A valine on one of the target's helices sits amid the side chains of the starting binder, with a phenylalanine next door and a tryptophan and an arginine farther along the site. The target is a pyridoxamine 5'-phosphate oxidase family protein from Actinomycetes, and the 75-residue minibinder meets it with two helices.

Target sequence: MADKSNALSREEREEFLSEPHIAALSVDSGEEGRAPLTLPIWYQYEPGGELWVMTGTTSRKGVLLTKAGRFSLMVDRMVPTVRYVSVEGPIVSVEPATLAELEEITRRYLPPERVAAYVESAVAVFGEQSVFRMRPQRWLTADLGS

Starting binder: RRKTEEEEEKFRSELLAVFELLMQAEEKLDDLEESDDDGDGDDEDKEEEAKKKLEKFIEKFIDYIYEIIEEYLSQ

Structure prediction before any mutation:
Amino acid sequence: MADKSNALSREEREEFLSEPHIAALSVDSGEEGRAPLTLPIWYQYEPGGELWVMTGTTSRKGVLLTKAGRFSLMVDRMVPTVRYVSVEGPIVSVEPATLAELEEITRRYLPPERVAAYVESAVAVFGEQSVFRMRPQRWLTADLGS
Amino acid sequence: RRKTEEEEEKFRSELLAVFELLMQAEEKLDDLEESDDDGDGDDEDKEEEAKKKLEKFIEKFIDYIYEIIEEYLSQ
């Protein structure tokens, strides 16, 4: 019943999540008969801390995150070994996004030479953005080897 | 020429970023075009200027996509 032979330690899963993987976000659709909304997303995480995502306050993602009050997020890799980390938990804060947060998450995912142009464009075209912070509560992890 | 995993991750991250910019700009443009406002002319001028600005950004983001693809293929 317990599939723990391949599971990551606490330190391993937190370290993996701290790396800038493109994540699959999953959030309840709020509609009977509809599957959760699942989309790629950037996130920020430091070991031992809260995980956060940034998205439009009135976007579909933002509305559903607000309604559900929780989400799950999965990241993986294929090299050097096949591995995934899935984490879920309650949203513990929702705050207007700051320029510093936009810069921080952009530097996490884009090459240095593209960061300034992206941030400038995002400021120009994004509507109001919110940062949703989640407390990791439950984890599902495996390293399946190479 | 076969790409490294690092090159593929970078390519995917850059495309995802620009796709998000494109989607946000197009969403704003759709919101402006769905306005059923027959208000005063000052409001219409501001909406037309905003629409043109968004259209310009959309063209810029499409150019970004081509640039990202060209850089990826040239590696």

All structures and binding outcomes here are computer predictions, not measurements. Every mutation is in the binder and is judged against the working design, the best one so far.

What does Asp37Glu do in helix 1?

Result: Predicted binding is about the same. Neither acid keeps a steady contact with the target, so the longer side chain has nothing to reach. Elsewhere, binder Gln24 gains contact with target Val125, and binder Lys28 a hydrogen bond to the backbone of target Ala124, without evident benefit. Asp37 stays.

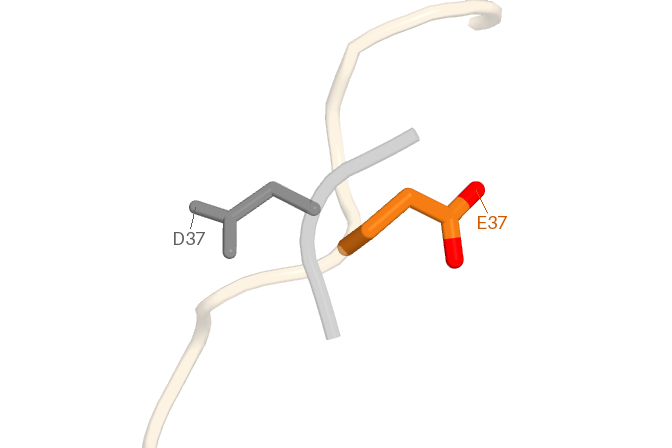
Asp37Glu, with the old side chain gray and the new one orange; target residues, blue in the close-ups, are too distant to appear here. The close-ups each come from a single predicted structure, whose polar contacts are dashed; only those that persist from model to model count as bonds in the text.

How does the design respond to Phe57Tyr in helix 2?

Result: It is more likely to bind, by the model. Tyrosine keeps the aromatic ring and, like phenylalanine, rests against target Ala124 and Val125. Binder Glu67 gains a salt bridge with target Arg114, and Gln24 again meets Val125. The added hydroxyl shows no hydrogen bond to the target, so the benefit may come from a small adjustment in how the helices sit. Phe57Tyr enters the working design.

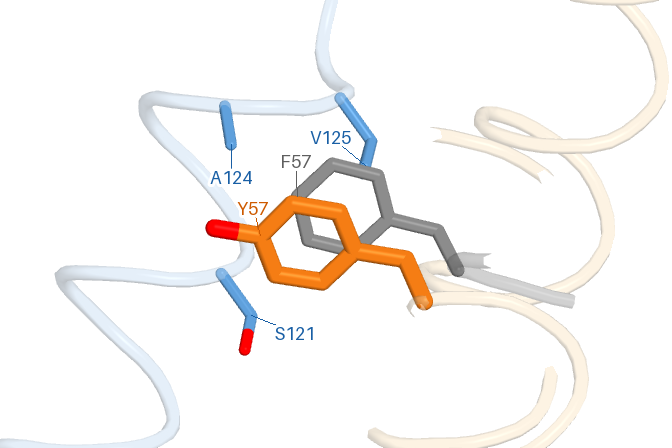
Phe57Tyr with target Ser121, Ala124 and Val125.

What happens with Lys53Met, also in helix 2?

Result: The model sees no real difference. The mutation trades a positive charge for a nonpolar side chain, but neither residue engages the target steadily, and methionine buries nothing against it. Lys53 is retained.

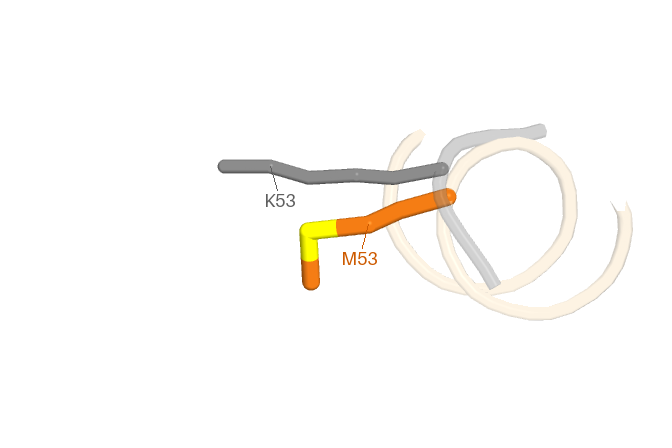
Lys53Met, with no target residue near enough to draw.

What follows from Glu20Gln in helix 1?

Result: The mutation is predicted to weaken binding. Glutamate lies against target Phe126, whereas glutamine only grazes that ring and target Lys61 and Tyr118. The two side chains are nearly the same size, which points to charge: the nearby lysine may help hold an acid in place. The working design keeps Glu20.

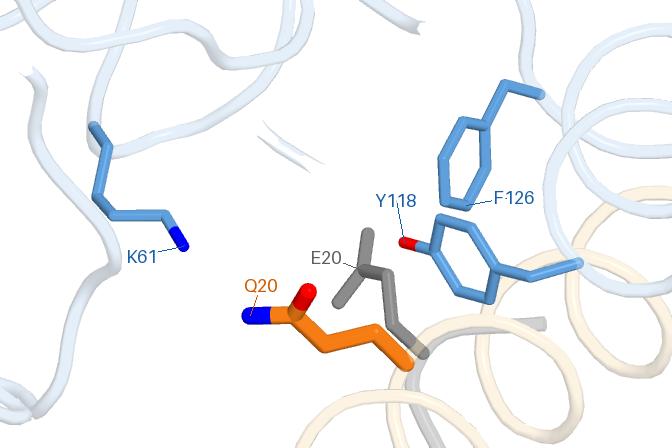
Glu20Gln with target Lys61, Tyr118 and Phe126.

How does Glu14Asp fare in helix 1?

Result: This design is less likely to bind, by the model. Glutamate forms a salt bridge with target Arg114 and also leans on that arginine and on target Pro111. Aspartate, one methylene shorter, preserves only the salt bridge. Binder Lys28 also loses contact with target Val125, while binder Ser13 picks up target Ile22. Charge alone seems insufficient here, and glutamate's reach probably helps. Glu14 stays.

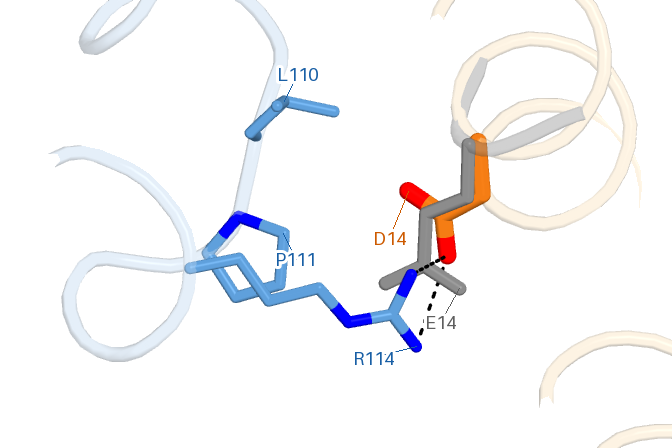
Glu14Asp with target Leu110, Pro111 and Arg114.

What about the same substitution in helix 2, Glu71Asp?

Result: The predicted chance of binding hardly moves. Both acids form a salt bridge with target Arg114. Unlike Glu14, Glu71 has no additional packing to lose, which may be why either length serves. The working design is unchanged.

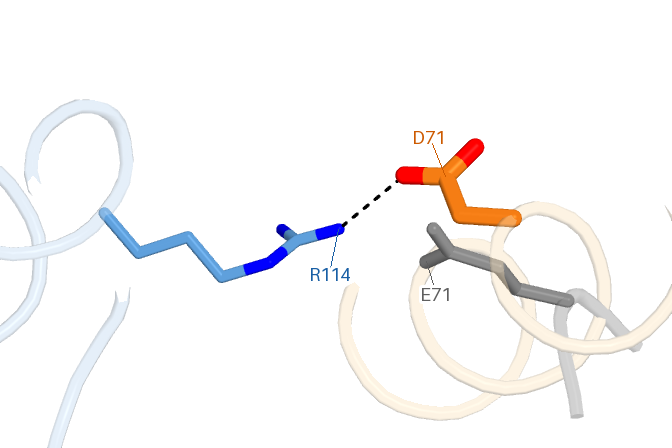
Glu71Asp with target Arg114.

What is the effect of Ala17Leu in helix 1?

Result: Binding is predicted to weaken. Alanine sits against target Trp42, Leu110 and Tyr118, and leucine meets the same residues, while binder Ser13 gains contact with target Ile22. Such hydrophobic surroundings might seem to invite leucine, but its extra carbons find no new partner. A plausible reading is that space is tight and the larger side chain crowds it. Leucine is not carried forward.

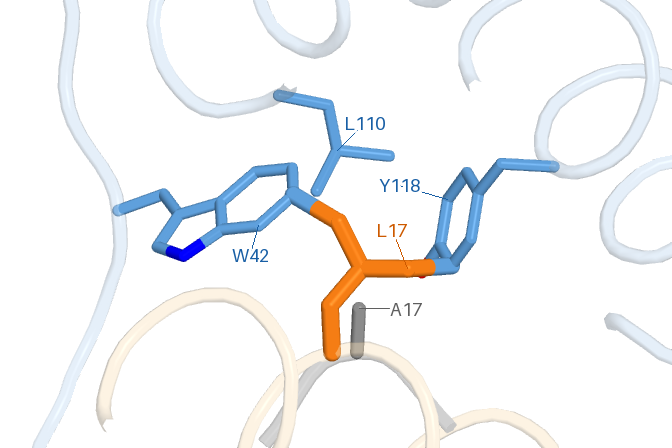
Ala17Leu with target Trp42, Leu110 and Tyr118.

How does Phe61Tyr play out in helix 2?

Result: By the model, the design is far less likely to bind. Binder Phe61 covers target Ser121 and Val125, but tyrosine holds only Ser121. Binder Gln24 loses Val125 too, and binder Glu71 comes close to target Glu113, a like charge. The hydroxyl probably fits poorly in this snug setting and displaces the ring. The same substitution that helps at position 57 is thus costly one turn away, and Phe61 remains.

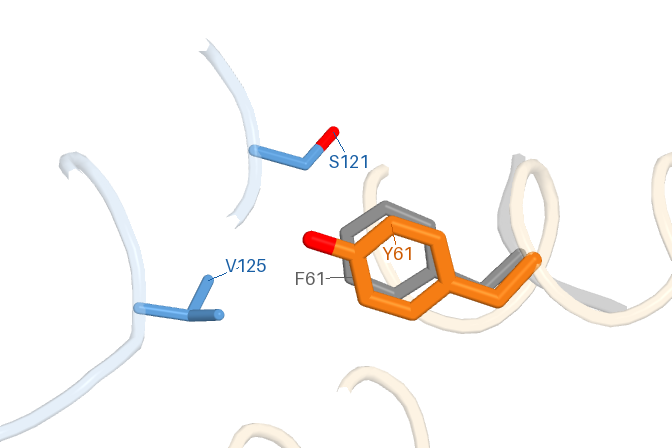
Phe61Tyr with target Ser121 and Val125.

What does Ala17Gly do in helix 1?

Result: It is predicted to strengthen binding. Alanine's contacts with target Trp42, Leu110 and Tyr118 give way to a hydrogen bond between the glycine backbone and Tyr118. Binder Glu14 stops leaning on target Arg114. Glycine usually costs a helix some stability, but removing the methyl group may let the backbone approach the tyrosine, which fits the crowding suggested by leucine. The working design now carries Phe57Tyr + Ala17Gly.

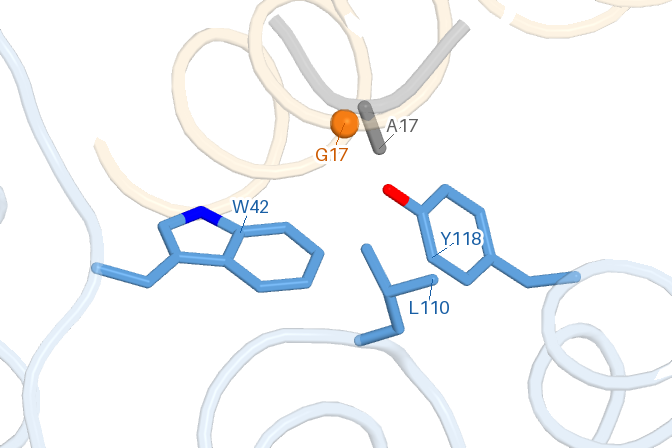
Ala17Gly with target Trp42, Leu110 and Tyr118.

What comes of Tyr57Leu in helix 2?

Result: A large weakening of binding is predicted. Tyrosine spans target Ala124 and Val125, while leucine reaches only Ala124. Binder Ala25 also parts from Val125, and the salt bridge between binder Glu67 and target Arg114 disappears. Since phenylalanine and tyrosine both cover the valine, this position seems to need the length and flat face of a ring, beyond mere hydrophobicity. Tyr57 is kept.

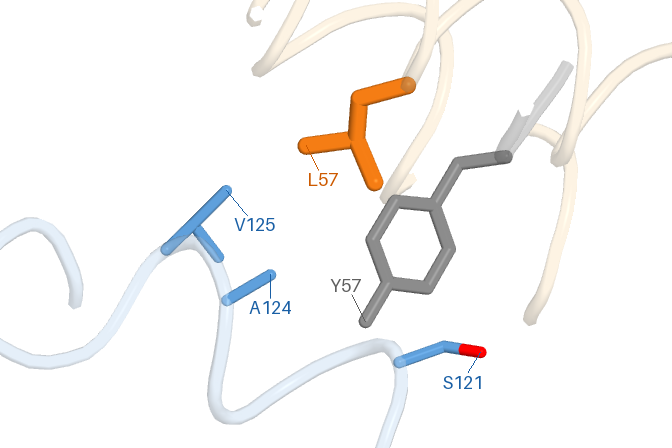
Tyr57Leu with target Ser121, Ala124 and Val125.

How does Glu20Gln behave now that Gly17 is in place?

Result: Once more, the model makes binding less likely. In this working design, Glu20 forms a salt bridge with target Lys61 as well as resting on target Phe126. Neutral glutamine cannot form that bridge and merely brushes target Tyr118 and Phe126. The same outcome in two backgrounds supports the inference that the negative charge matters. Glu20 stays.

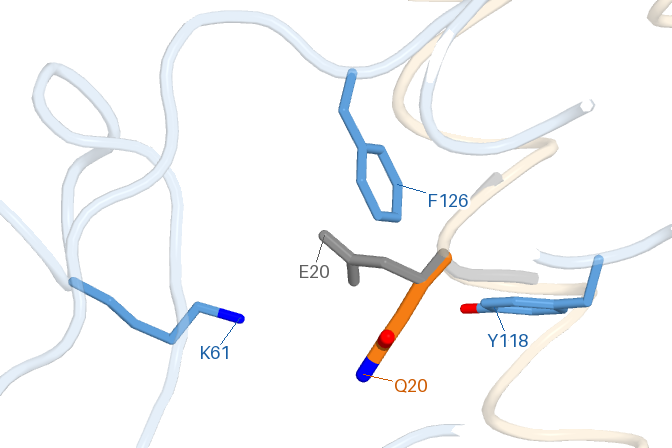
Glu20Gln in the Gly17 background, with target Lys61, Tyr118 and Phe126.

What happens with Gly17Thr in helix 1?

Result: The design becomes much less likely to bind, by the model. Glycine offers its backbone to target Tyr118, but with threonine the model cannot place the binder reliably, so no new contacts can be described. Threonine branches right beside the backbone, which would plausibly be awkward in a tight space and is also unfavorable in a helix. Gly17 is retained.

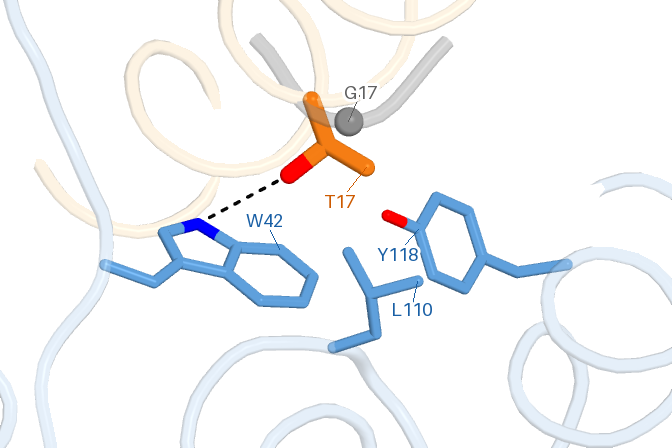
Gly17Thr with target Trp42, Leu110 and Tyr118.

How does the design take Ser13Ala, one turn earlier in helix 1?

Result: Stronger binding is predicted. Serine touches target Tyr109, whereas alanine lies against target Ile22 and hydrogen-bonds through its backbone to target Trp42. Binder Glu5 gains contacts with target Arg77 and Met78, including a hydrogen bond to the Met78 backbone. In exchange, binder Lys10 and Glu14 leave target Pro111, and binder Leu16 leaves Ile22. Alanine favors helices and suits a nonpolar neighbor, and it appears to reseat this end of the helix. The working design becomes Phe57Tyr + Ala17Gly + Ser13Ala.

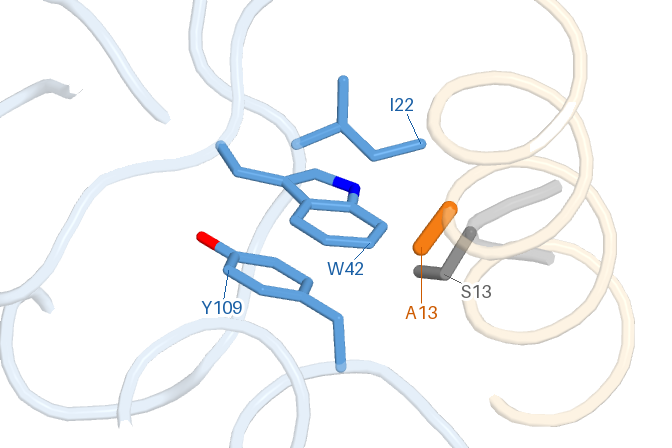
Ser13Ala with target Ile22, Trp42 and Tyr109.

What does Lys28Arg do farther along helix 1?

Result: Predicted binding stays about level. Lysine hydrogen-bonds to the backbone of target Ala124 and touches target Val125, while arginine bonds to the Val125 backbone instead. Binder Gln24 trades its Val125 contact for a hydrogen bond to target Gln129. Backbone carbonyls at the end of a helix generally welcome positive donors, and either residue seems able to fill that role. Lys28 stays.

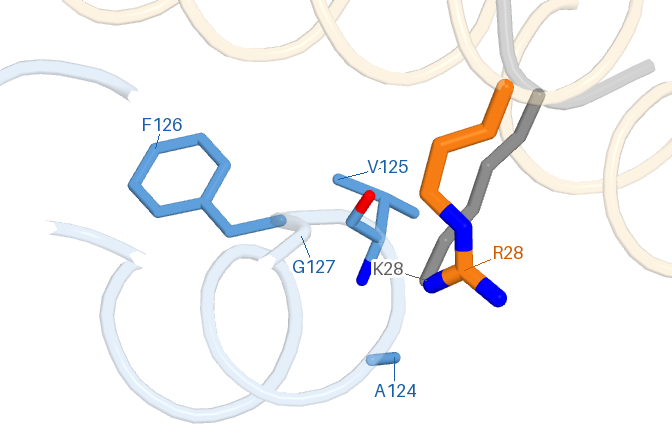
Lys28Arg with target Ala124, Val125, Phe126 and Gly127.

What is the effect of Gln24Lys in helix 1?

Result: The design is about as likely to bind as before, by the model. Both side chains lie along target Val125 and Phe126, probably using their carbon stems, so the tip may matter little. Binder Glu14 shifts its packing from target Arg114 to Pro111, binder Leu16 loses target Trp42, and binder Ala25 loses Val125, with no clear net effect. Gln24 is kept.

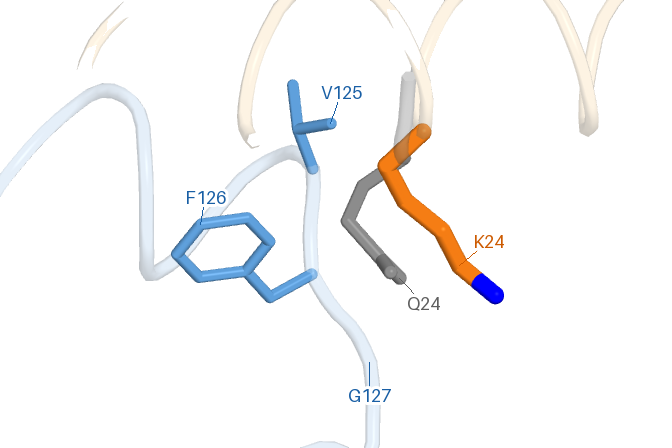
Gln24Lys with target Val125, Phe126 and Gly127.

How does Lys10Ala fare in helix 1?

Result: The prediction is essentially unchanged. In the starting design, Lys10 touches target Pro111 and pairs with target Glu113, but in the working design it has no lasting target partner. Alanine has none either, so there is apparently little to lose. Lys10 remains.

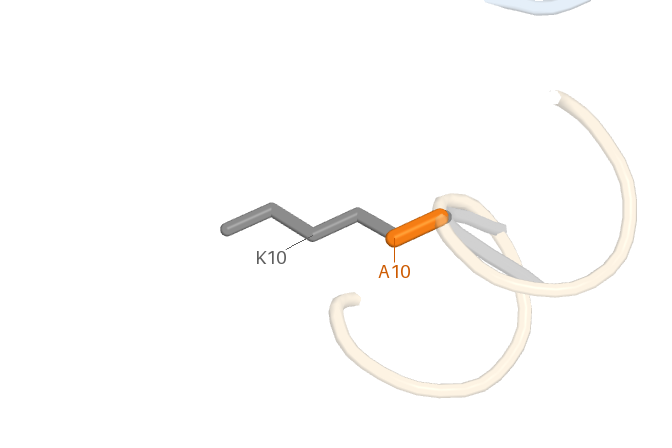
Lys10Ala, with no target residue close enough to show.

The best design overall carries Ser13Ala + Ala17Gly + Phe57Tyr. By the model, it is far more likely to bind than the starting design, and its interface is predicted with confidence.

Final binder: RRKTEEEEEKFRAELLGVFELLMQAEEKLDDLEESDDDGDGDDEDKEEEAKKKLEKYIEKFIDYIYEIIEEYLSQ

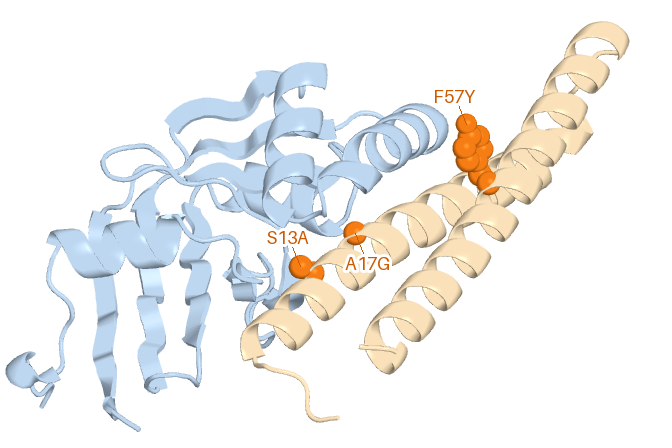
The whole final complex, with the target pale blue, the binder pale orange and the side chains that differ from the start as orange spheres.

What does this target want from a binder? The predictions favor close cover of the helix bearing target Ser121, Ala124 and Val125. That means an aromatic ring at binder position 57, preferably tyrosine, and phenylalanine at 61. Along helix 1, they favor very small residues, alanine at 13 and glycine at 17, whose backbones hydrogen-bond to target Trp42 and Tyr118. Binder Leu16 against target Pro40, Ile41 and Trp42, and binder Leu21 against target Tyr118, Ser121, Ala122 and Phe126, add nonpolar contact, though neither is tested by mutation.

Around this core, the predictions favor acids. Target Arg114 pairs with binder Glu14, Glu67 and Glu71, with glutamate preferred at 14 and either acid tolerated at 71. Glutamate is also preferred at 20, near target Lys61 and Phe126. Binder Glu5 and Glu9, both untested, extend the interface to the target's Met78 loop and His21, respectively. Binder position 24 accepts glutamine or lysine and 28 accepts lysine or arginine, while the mutations tried at 10, 37 and 53 make little predicted difference.

The changes to avoid, by the model, are added bulk at 17, leucine at 57, a ring hydroxyl at 61, a shorter acid at 14 and loss of the negative charge at 20.